# Fitting a nanobody to a bacterial DUF5659 domain

Covering a hydrophobic patch is harder when polar groups run through it, because any that lose their water need new partners. This site on a bacterial DUF5659 domain-containing protein poses that problem, mixing greasy and charged side chains across helices, loops and a strand.

Target: MAASSLETTDIFRGAFFMCMGGDLADIRFRTNGKQIATFSFTGEDLQKHDLAYRNGRALVNPLQFREALNHLRDILFERLRKQQSQRNEMRYDRKRKDKRHQAYSRY

Starting nanobody (VHH): QVQLQESGGGLVQPGGSLRLSCAASGFTSNIWMMRWYRQAPGEEREFVAFILWRLGGTNYADSVKGRFTISRDNGKNTLYLQMNSLKPEDTAVYFCVADDRSGNKSWGQGTQVTVSS

The predicted pose of the binder on its target:
């Protein structure tokens, strides 16, 4: 399959790719400082869709875009929860009771 | 979890038509998107079409545009693929796929479409 692949840290751009039939293949988190999510997409003609997006020529139904954005955000949030749980398990340290988890914000 | 069952495949002559169905059950209210994929022997799976489940936006692979129509009946939780002007290169196992709002994918078992004279 000659599917193209694109990565982005921009969740709005990712939502657009989903509206164009892009398939979310992976979310990776950087461990270098802050948590930054990189979304990896595959699909037909993603580079052409991306070019239209960057040039201000993309057309999308606004309700479909909003739904895609909410969907992608929900997936991201679920992945962040799993990652935090795994980190807490690995940091099996009873010496100090630190403040937890500061970034469980909805939205 | 969504469970999917395809039907409607078969043998058809070139130029003929078939209509595939995919019945969804389980947590169908959580479906975000439904898709059709196909896989010919010795080949990788190929995207055919998708439909955004609530709002109905559709898109098609270039190879099937104008010949195939994806649709759904939300009341019956059923996805359809109308395939017209069938060609031998459309021969494949066709799979129904559901993406839910939690990021899970569910795949059907597939239905065989054979286009041969």
């Amino acid at each position: 399959m000659a599917a193209s692949s694109l990565e982005t840290t921009d969740i709005f751009r990712g939502a657009f790719f989903m509206c164009m039939g892009g398939d979310l293949a992976d979310i990776r988190f950087r461990t270098n400082g802050k948590q930054i999510a990189t979304f990896s997409f595959t699909g037909e003609d993603l580079q052409k869709h991306d070019l239209a997006y960057r040039n201000g020529r993309a057309l999308v139904n606004p309700l479909q875009f909003r739904e895609a954005l909410n969907h992608l955000r929900d997936i991201l949030f679920e992945r962040l929860r799993k990652q935090q749980s795994q980190r807490n398990e690995m940091r099996y340290d009873r010496k100090r009771k630190d403040k937890r988890h500061q970034a469980y914000s909805r939205y | 979890q969504v469970q999917l069952q395809e039907s409607g495949g078969g043998l058809v002559q070139p130029g003929g038509s078939l209509r595939l169905s995919c019945a969804a059950s389980g947590f169908t209210s959580n479906i975000w998107m439904m898709r059709w994929y196909r896989q010919a022997p010795g080949e990788e799976r190929e995207f055919v079409a998708f439909i955004l489940w609530r709002l109905g936006g559709t898109n098609y692979a270039d190879s099937v545009k104008g010949r195939f129509t994806i649709s759904r009946d939300n009341g019956k939780n059923t996805l359809y693929l109308q395939m017209n002007s069938l060609k031998p290169e459309d021969t494949a196992v066709y799979f129904c796929v559901a993406d839910d709002r939690s990021g899970n994918k569910s795949w059907g078992q597939g239905t065989q479409v054979t286009v041969s004279s």

Every structure here, and every gain or loss in binding, is a computational estimate rather than a measurement. Numbering runs sequentially along each chain, without an antibody scheme. All changes are in the nanobody, and each mutant is compared with the parent sequence, meaning the best design so far.

## Mutant 1

Combining p.Trp32His in CDR1, p.Leu52Arg and p.Arg54Pro in CDR2, and p.Arg101Phe in CDR3 is predicted to impair binding. In the parent sequence, Trp32 lies against the target's Met18, Glu67, Ala68 and His71, Leu52 meets Gln64, and both arginines form salt bridges with Glu67. The mutant cannot be placed reliably, so any of the four changes could be responsible.

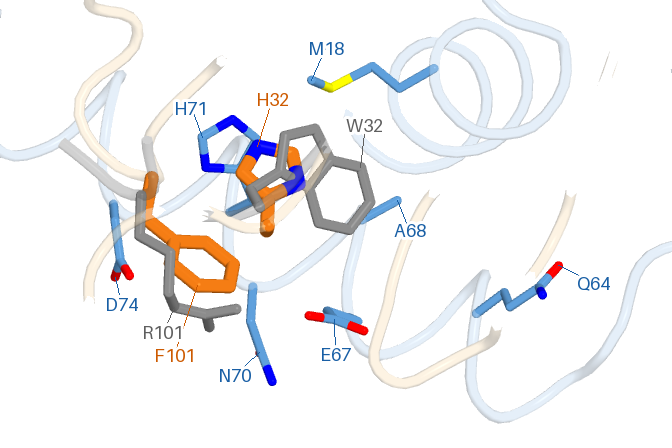
Changes p.Arg101Phe and p.Trp32His, overlaid on the parent pose near target Met18, Glu67 and His71, with old side chains gray, new ones orange and target residues blue. Here and below, any dashes link polar atoms that lie close in one sampled model; the discussion ignores those that don't recur across predictions.

## Mutant 2

The CDR2 change p.Leu55Phe is predicted to be beneficial. Like leucine, the ring rests on the target's helical Leu63 and Gln64, but residue 55 now adds a backbone hydrogen bond to Gln64. Nanobody Leu52 also reaches target Cys19. The broader side chain probably seats the loop better, and Phe55 is carried forward.

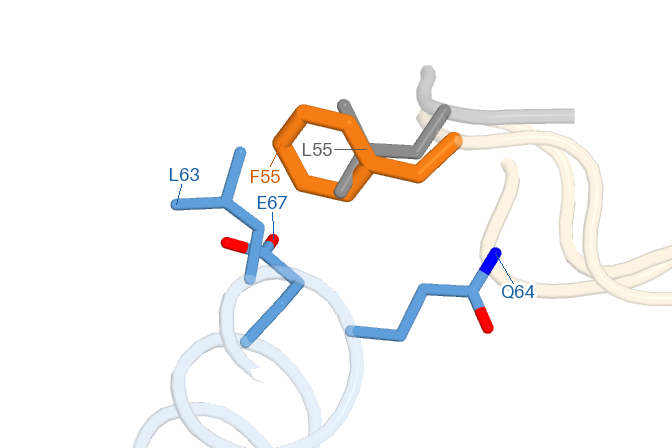
Change p.Leu55Phe beside target Leu63, Gln64 and Glu67.

## Mutant 3

With p.Asp100Ala in CDR3, the nanobody is a poorer predicted binder. Either side chain only grazes target His71, and nanobody Arg35 even gains a hydrogen bond to the Gly21 backbone. The contacts do not explain the loss; Asp100 stays.

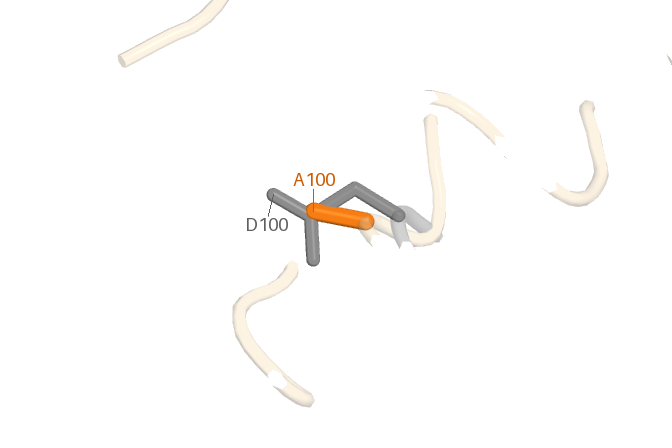
Change p.Asp100Ala, with no target residue close enough to draw.

## Mutant 4

Together, p.Arg35Asn in CDR1, p.Arg54Tyr, p.Asn59Ser in CDR2 and p.Asp100Asn are predicted to be strongly deleterious. No dependable pose emerges. The parent's Asn59 and Asp100 hardly reach the target, whereas Arg35 pairs with its Asp23 and Arg54 with Glu67. Removing those positive charges is a plausible cause, though neither is tested alone here.

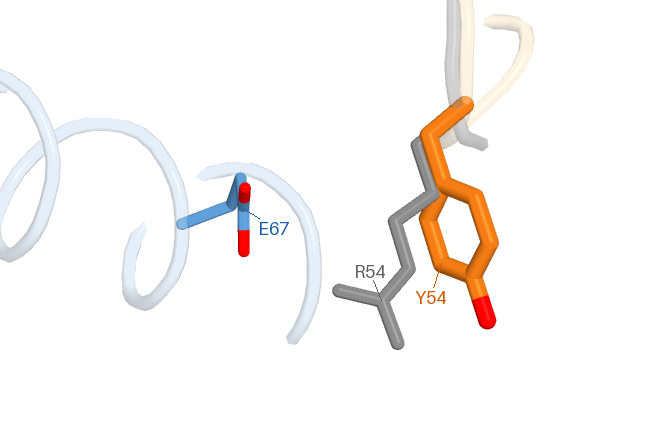
Change p.Arg54Tyr, overlaid on the parent pose near target Glu67.

## Mutant 5

The pair p.Trp32Ile and p.Arg35Leu makes the nanobody far less likely to bind, by the model, and leaves its position uncertain. Isoleucine offers less surface than tryptophan for spanning target Met18 and His71, while leucine cannot form a salt bridge with Asp23. Either could matter, and the parent sequence stands.

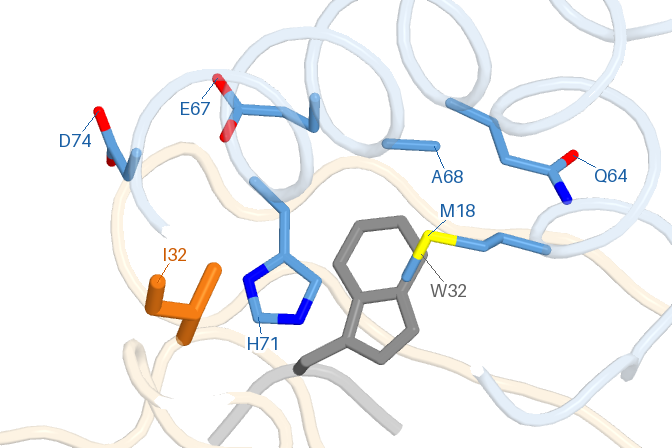
Change p.Trp32Ile near target Met18, Glu67, Ala68 and His71.

## Mutant 6

Introducing p.Arg35Lys, p.Thr58Ser in CDR2 and p.Arg101Lys gives a better predicted binder. Lys35 preserves the salt bridge to target Asp23 and adds a hydrogen bond to the Gly21 backbone. Lys101 packs less than arginine did, but retains the Glu67 salt bridge and a backbone hydrogen bond to His71. Residue 58 has no stable contact before or after. The extra bond from Lys35 may help, but credit belongs to the set, and all three are kept.

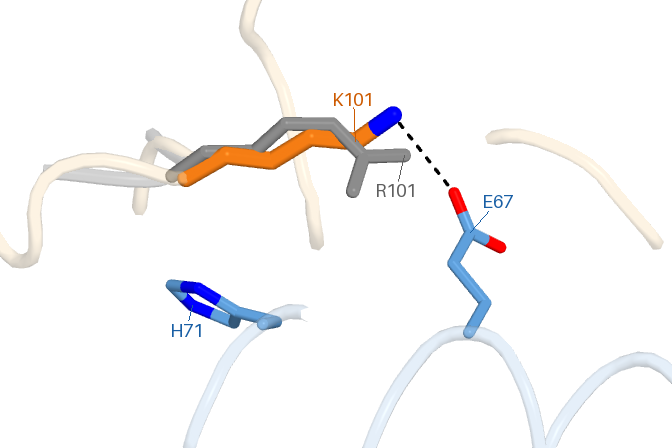
Change p.Arg101Lys beside target Glu67 and His71.

## Mutant 7

The changes p.Phe50Gln in CDR2, with p.Asp99Ser and p.Gly103Arg in CDR3, are predicted to impair binding severely. Residue 50 trades ring packing on target Met20 and Gly21 for hydrogen bonds to the Met18 and Cys19 backbone. Ser99 removes a negative charge near Asp23. Arg103 reaches Leu24, Ile75 and the Ala25 backbone, but sits close to the target's positive Arg79.

Nanobody Met33, Leu52 and Arg54 also lose packing. Lost hydrophobic contact and charge repulsion may outweigh the additions.

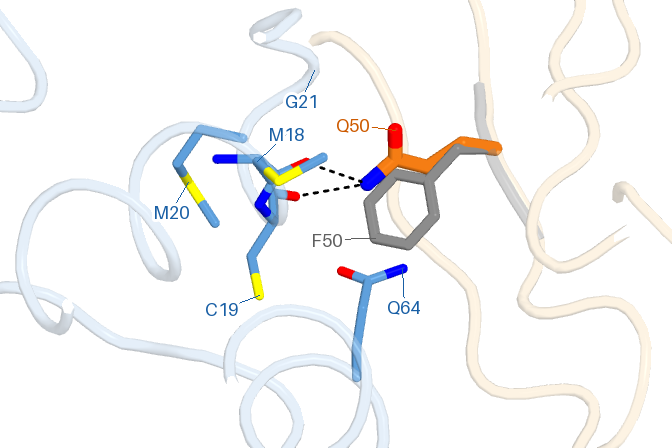
Change p.Phe50Gln near target Met18, Cys19, Met20 and Gly21, with the parent overlaid on the new pose.

## Mutant 8

On its own, p.Lys35Ile is predicted to be highly deleterious, with no trustworthy pose. A branched hydrocarbon can replace neither lysine's salt bridge to target Asp23 nor its hydrogen bond to Gly21. Position 35 appears to need a long, positive side chain, which also fits the earlier asparagine and leucine results.

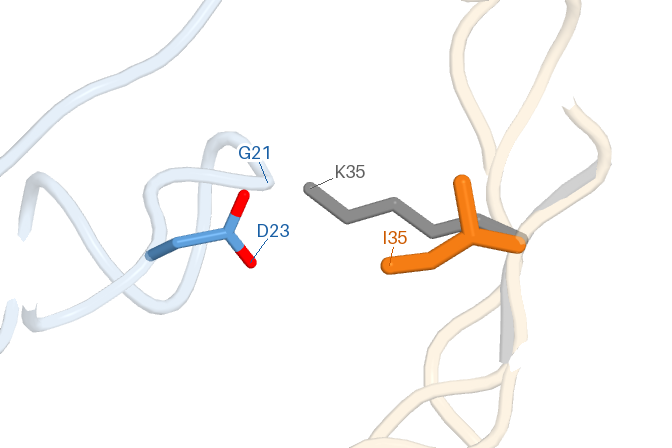
Change p.Lys35Ile, overlaid on the parent pose near target Gly21 and Asp23.

## Mutant 9

Pairing p.Gly57Arg in CDR2 with p.Gly103Gln yields a much poorer predicted binder. Both glycines scarcely contact the target, while Arg57 lies against Met20 and Gln64, and Gln103 against Ile75. Nanobody Phe55 and Lys101 gain packing too, but Lys35 loses its hydrogen bond to Gly21. The contacts do not readily account for so large a drop.

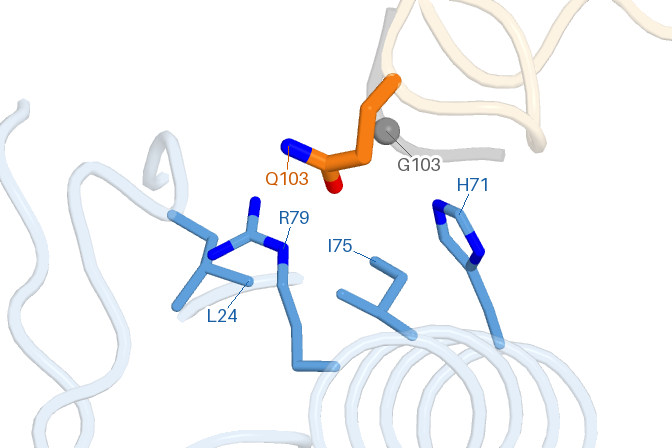
Change p.Gly103Gln near target Leu24, His71, Ile75 and Arg79.

## Mutant 10

The single change p.Phe50Asp is predicted to impair binding sharply. The model finds no convincing arrangement for the complex. Where the parent's ring covers target Met20 and Gly21, a short carboxylate would probably give up both packing and hydration. As with glutamine, a small polar substitute looks unsuitable.

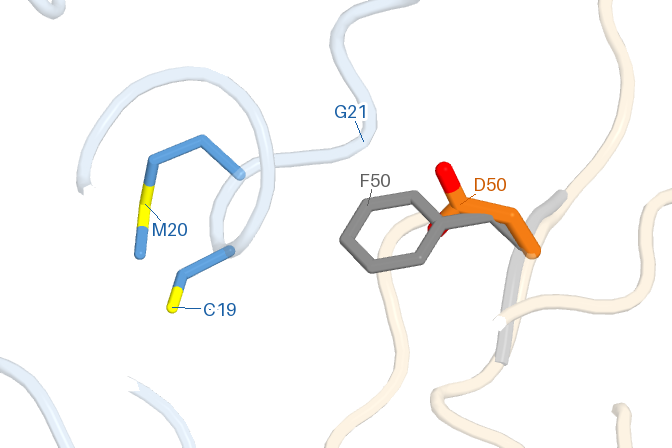
Change p.Phe50Asp, overlaid on the parent pose near target Cys19, Met20 and Gly21.

## Mutant 11

A mutant carrying p.Lys35Leu, p.Gly56Ala in CDR2, p.Asp99Phe and p.Gly103Ala is much less likely to bind, by the model. Its placement is unresolved. The parent's two glycines only brush the target, and Asp99 sits unfavorably near Asp23. Losing the Lys35 charge could be enough, given mutant 8, so little can be inferred about the other changes.

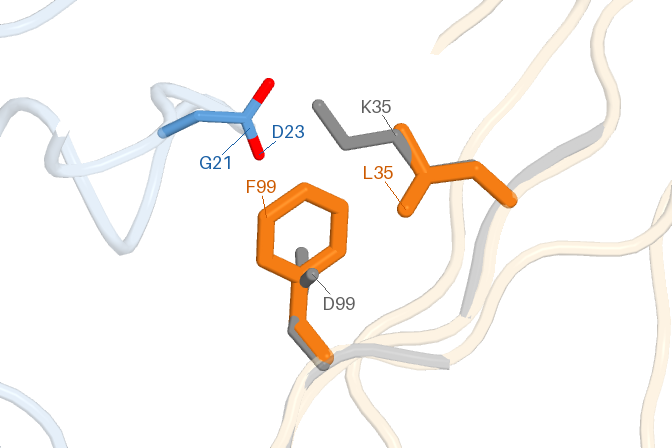
Changes p.Lys35Leu and p.Asp99Phe, overlaid on the parent pose near target Gly21 and Asp23.

## Mutant 12

Taken together, p.Phe50Tyr, p.Arg54Phe, p.Asp99Leu and p.Gly103Asp are predicted to improve binding. The pose shifts. Tyr50 covers target Cys19 and Gly21 and hydrogen-bonds to Gln64 and the Cys19 backbone. Asp103 nestles against Leu24, His71 and Ile75, with a hydrogen bond to His71. Neither Phe54 nor Leu99 makes a lasting contact, so residue 54 gives up its packing on Glu67 and residue 99 sheds its repulsion with Asp23.

Nanobody Lys35 gains a hydrogen bond to the Gly22 backbone and framework Tyr37 gains one to Asp23, while Trp32, Met33 and Phe47 lose some packing. All four changes enter the parent sequence, their individual shares unresolved.

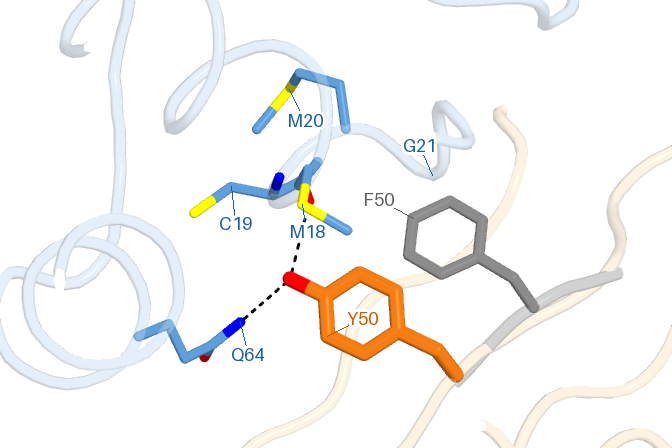
Change p.Phe50Tyr near target Cys19, Gly21 and Gln64.

## Mutant 13

Applying p.Tyr50Phe and p.Gly57Ser is predicted to be beneficial. Residue 50 loses its hydroxyl and both hydrogen bonds, but the ring packs against target Cys19 and Gln64. Ser57 contacts and hydrogen-bonds to Gln64, which glycine hardly reached. Serine may take over as that amide's partner, suggesting that the ring is what counts at 50. Both changes are retained.

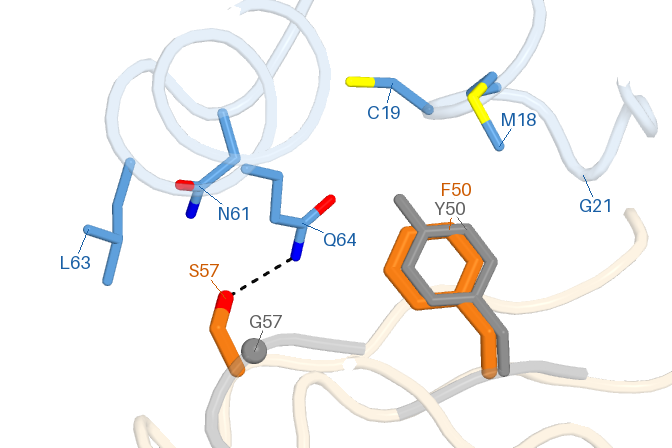
Changes p.Tyr50Phe and p.Gly57Ser near target Cys19 and Gln64.

## Mutant 14

The reversion p.Asp103Gly makes a far poorer predicted binder. Aspartate's hydrogen bond to target His71 and its packing on His71 and Ile75 give way to a glancing contact with Ile75. The pose moves, restoring some earlier packing but breaking the bonds from nanobody Lys35 to Gly22, Tyr37 to Asp23, and framework Glu44 to Ala3. This isolated change suggests that Asp103 holds the orientation adopted in mutant 12.

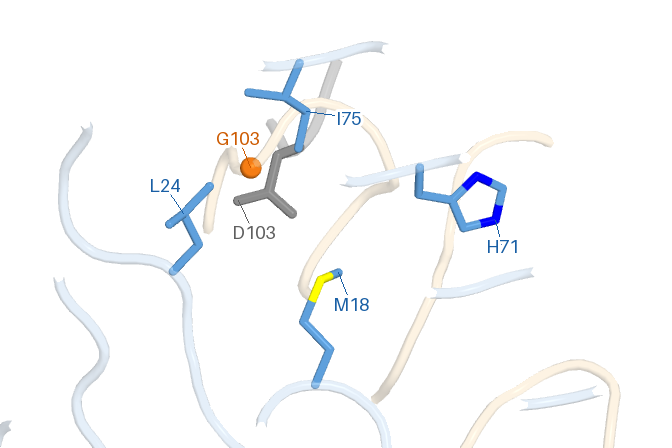
Change p.Asp103Gly near target Leu24, His71 and Ile75.

## Mutant 15

The set p.Leu52Val, p.Phe55Leu and p.Asp100Gly is predicted to be strongly deleterious. Val52 keeps contact with target Glu67 but loses Gln64, Leu55 keeps Leu63 but loses Glu67, and residue 100 still only skims His71. Nanobody Asp103 exchanges His71 for a salt bridge with Arg79, Trp32 gains contacts, and Lys35 loses its bond to Gly21. Thinner CDR2 packing is a reasonable suspect, in line with mutant 2, although losing Asp100 may contribute.

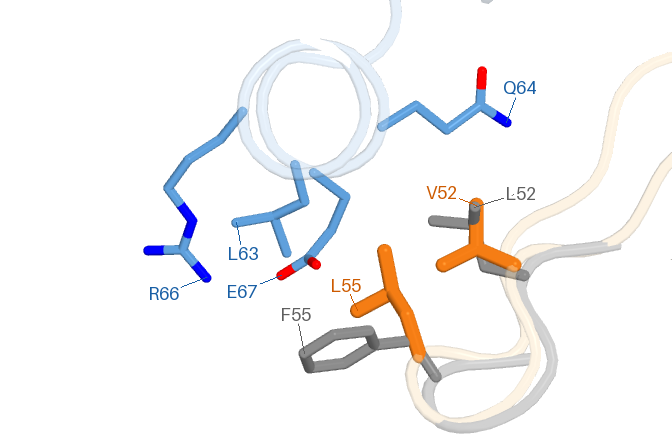
Changes p.Phe55Leu and p.Leu52Val near target Leu63, Gln64 and Glu67.

## Mutant 16

With p.Ser57Asp and p.Asn59Asp, the nanobody is far less likely to bind, by the model, and has no credible pose. In the parent sequence, Ser57 hydrogen-bonds to target Gln64 and Asn59 to the Cys19 backbone. Aspartate side chains normally cannot donate hydrogen bonds, and two neighboring carboxylates are costly to bury, either of which might explain the result.

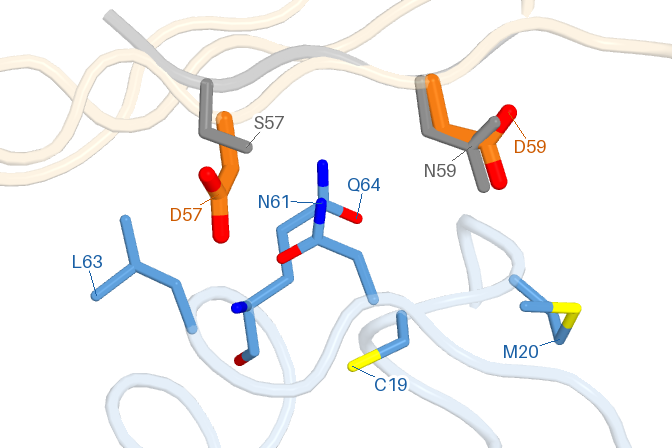
Changes p.Ser57Asp and p.Asn59Asp, overlaid on the parent pose near target Cys19 and Gln64.

## What this target asks of a binder

The best design is mutant 13, a much better predicted binder than the start, with a confidently modelled interface. It carries p.Arg35Lys, p.Arg54Phe, p.Leu55Phe, p.Gly57Ser, p.Thr58Ser, p.Asp99Leu, p.Arg101Lys and p.Gly103Asp.

Final sequence: QVQLQESGGGLVQPGGSLRLSCAASGFTSNIWMMKWYRQAPGEEREFVAFILWFFGSSNYADSVKGRFTISRDNGKNTLYLQMNSLKPEDTAVYFCVALDKSDNKSWGQGTQVTVSS

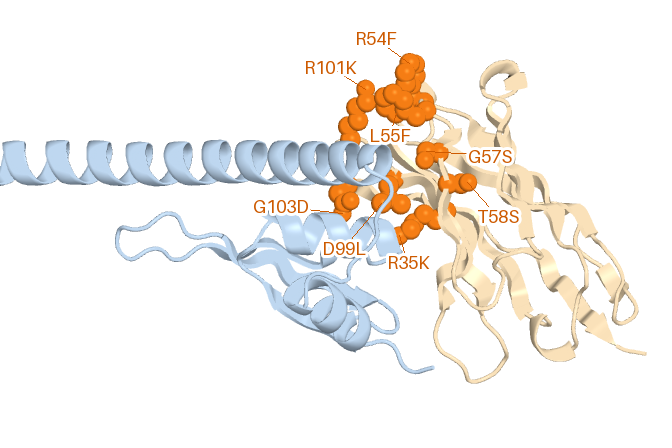
The final complex, with the target pale blue, the nanobody pale orange and side chains that differ from the start as orange spheres.

The predictions favor a positive side chain at nanobody position 35, facing the target's Gly21, Gly22 and Asp23, with Tyr37 and Lys105 also engaging Asp23. They favor an aromatic ring at 50, phenylalanine at 55 against Leu63 and Glu67, and aspartate at 103 against His71 and Ile75. Single changes support each of positions 35, 50, 55 and 103, as well as keeping Asp100, whose role is unexplained.

Evidence from combined changes also favors bulky Trp32 over target Met18, Ala68 and His71, Leu52 against Gln64 and Glu67, and neutral hydrogen-bonding residues at 57 and 59. The model argues against removing the charge at 35, putting aspartate at 50 or at both 57 and 59, shrinking the CDR2 hydrophobes, or returning 103 to glycine. Extra contacts alone do not ensure a better predicted binder.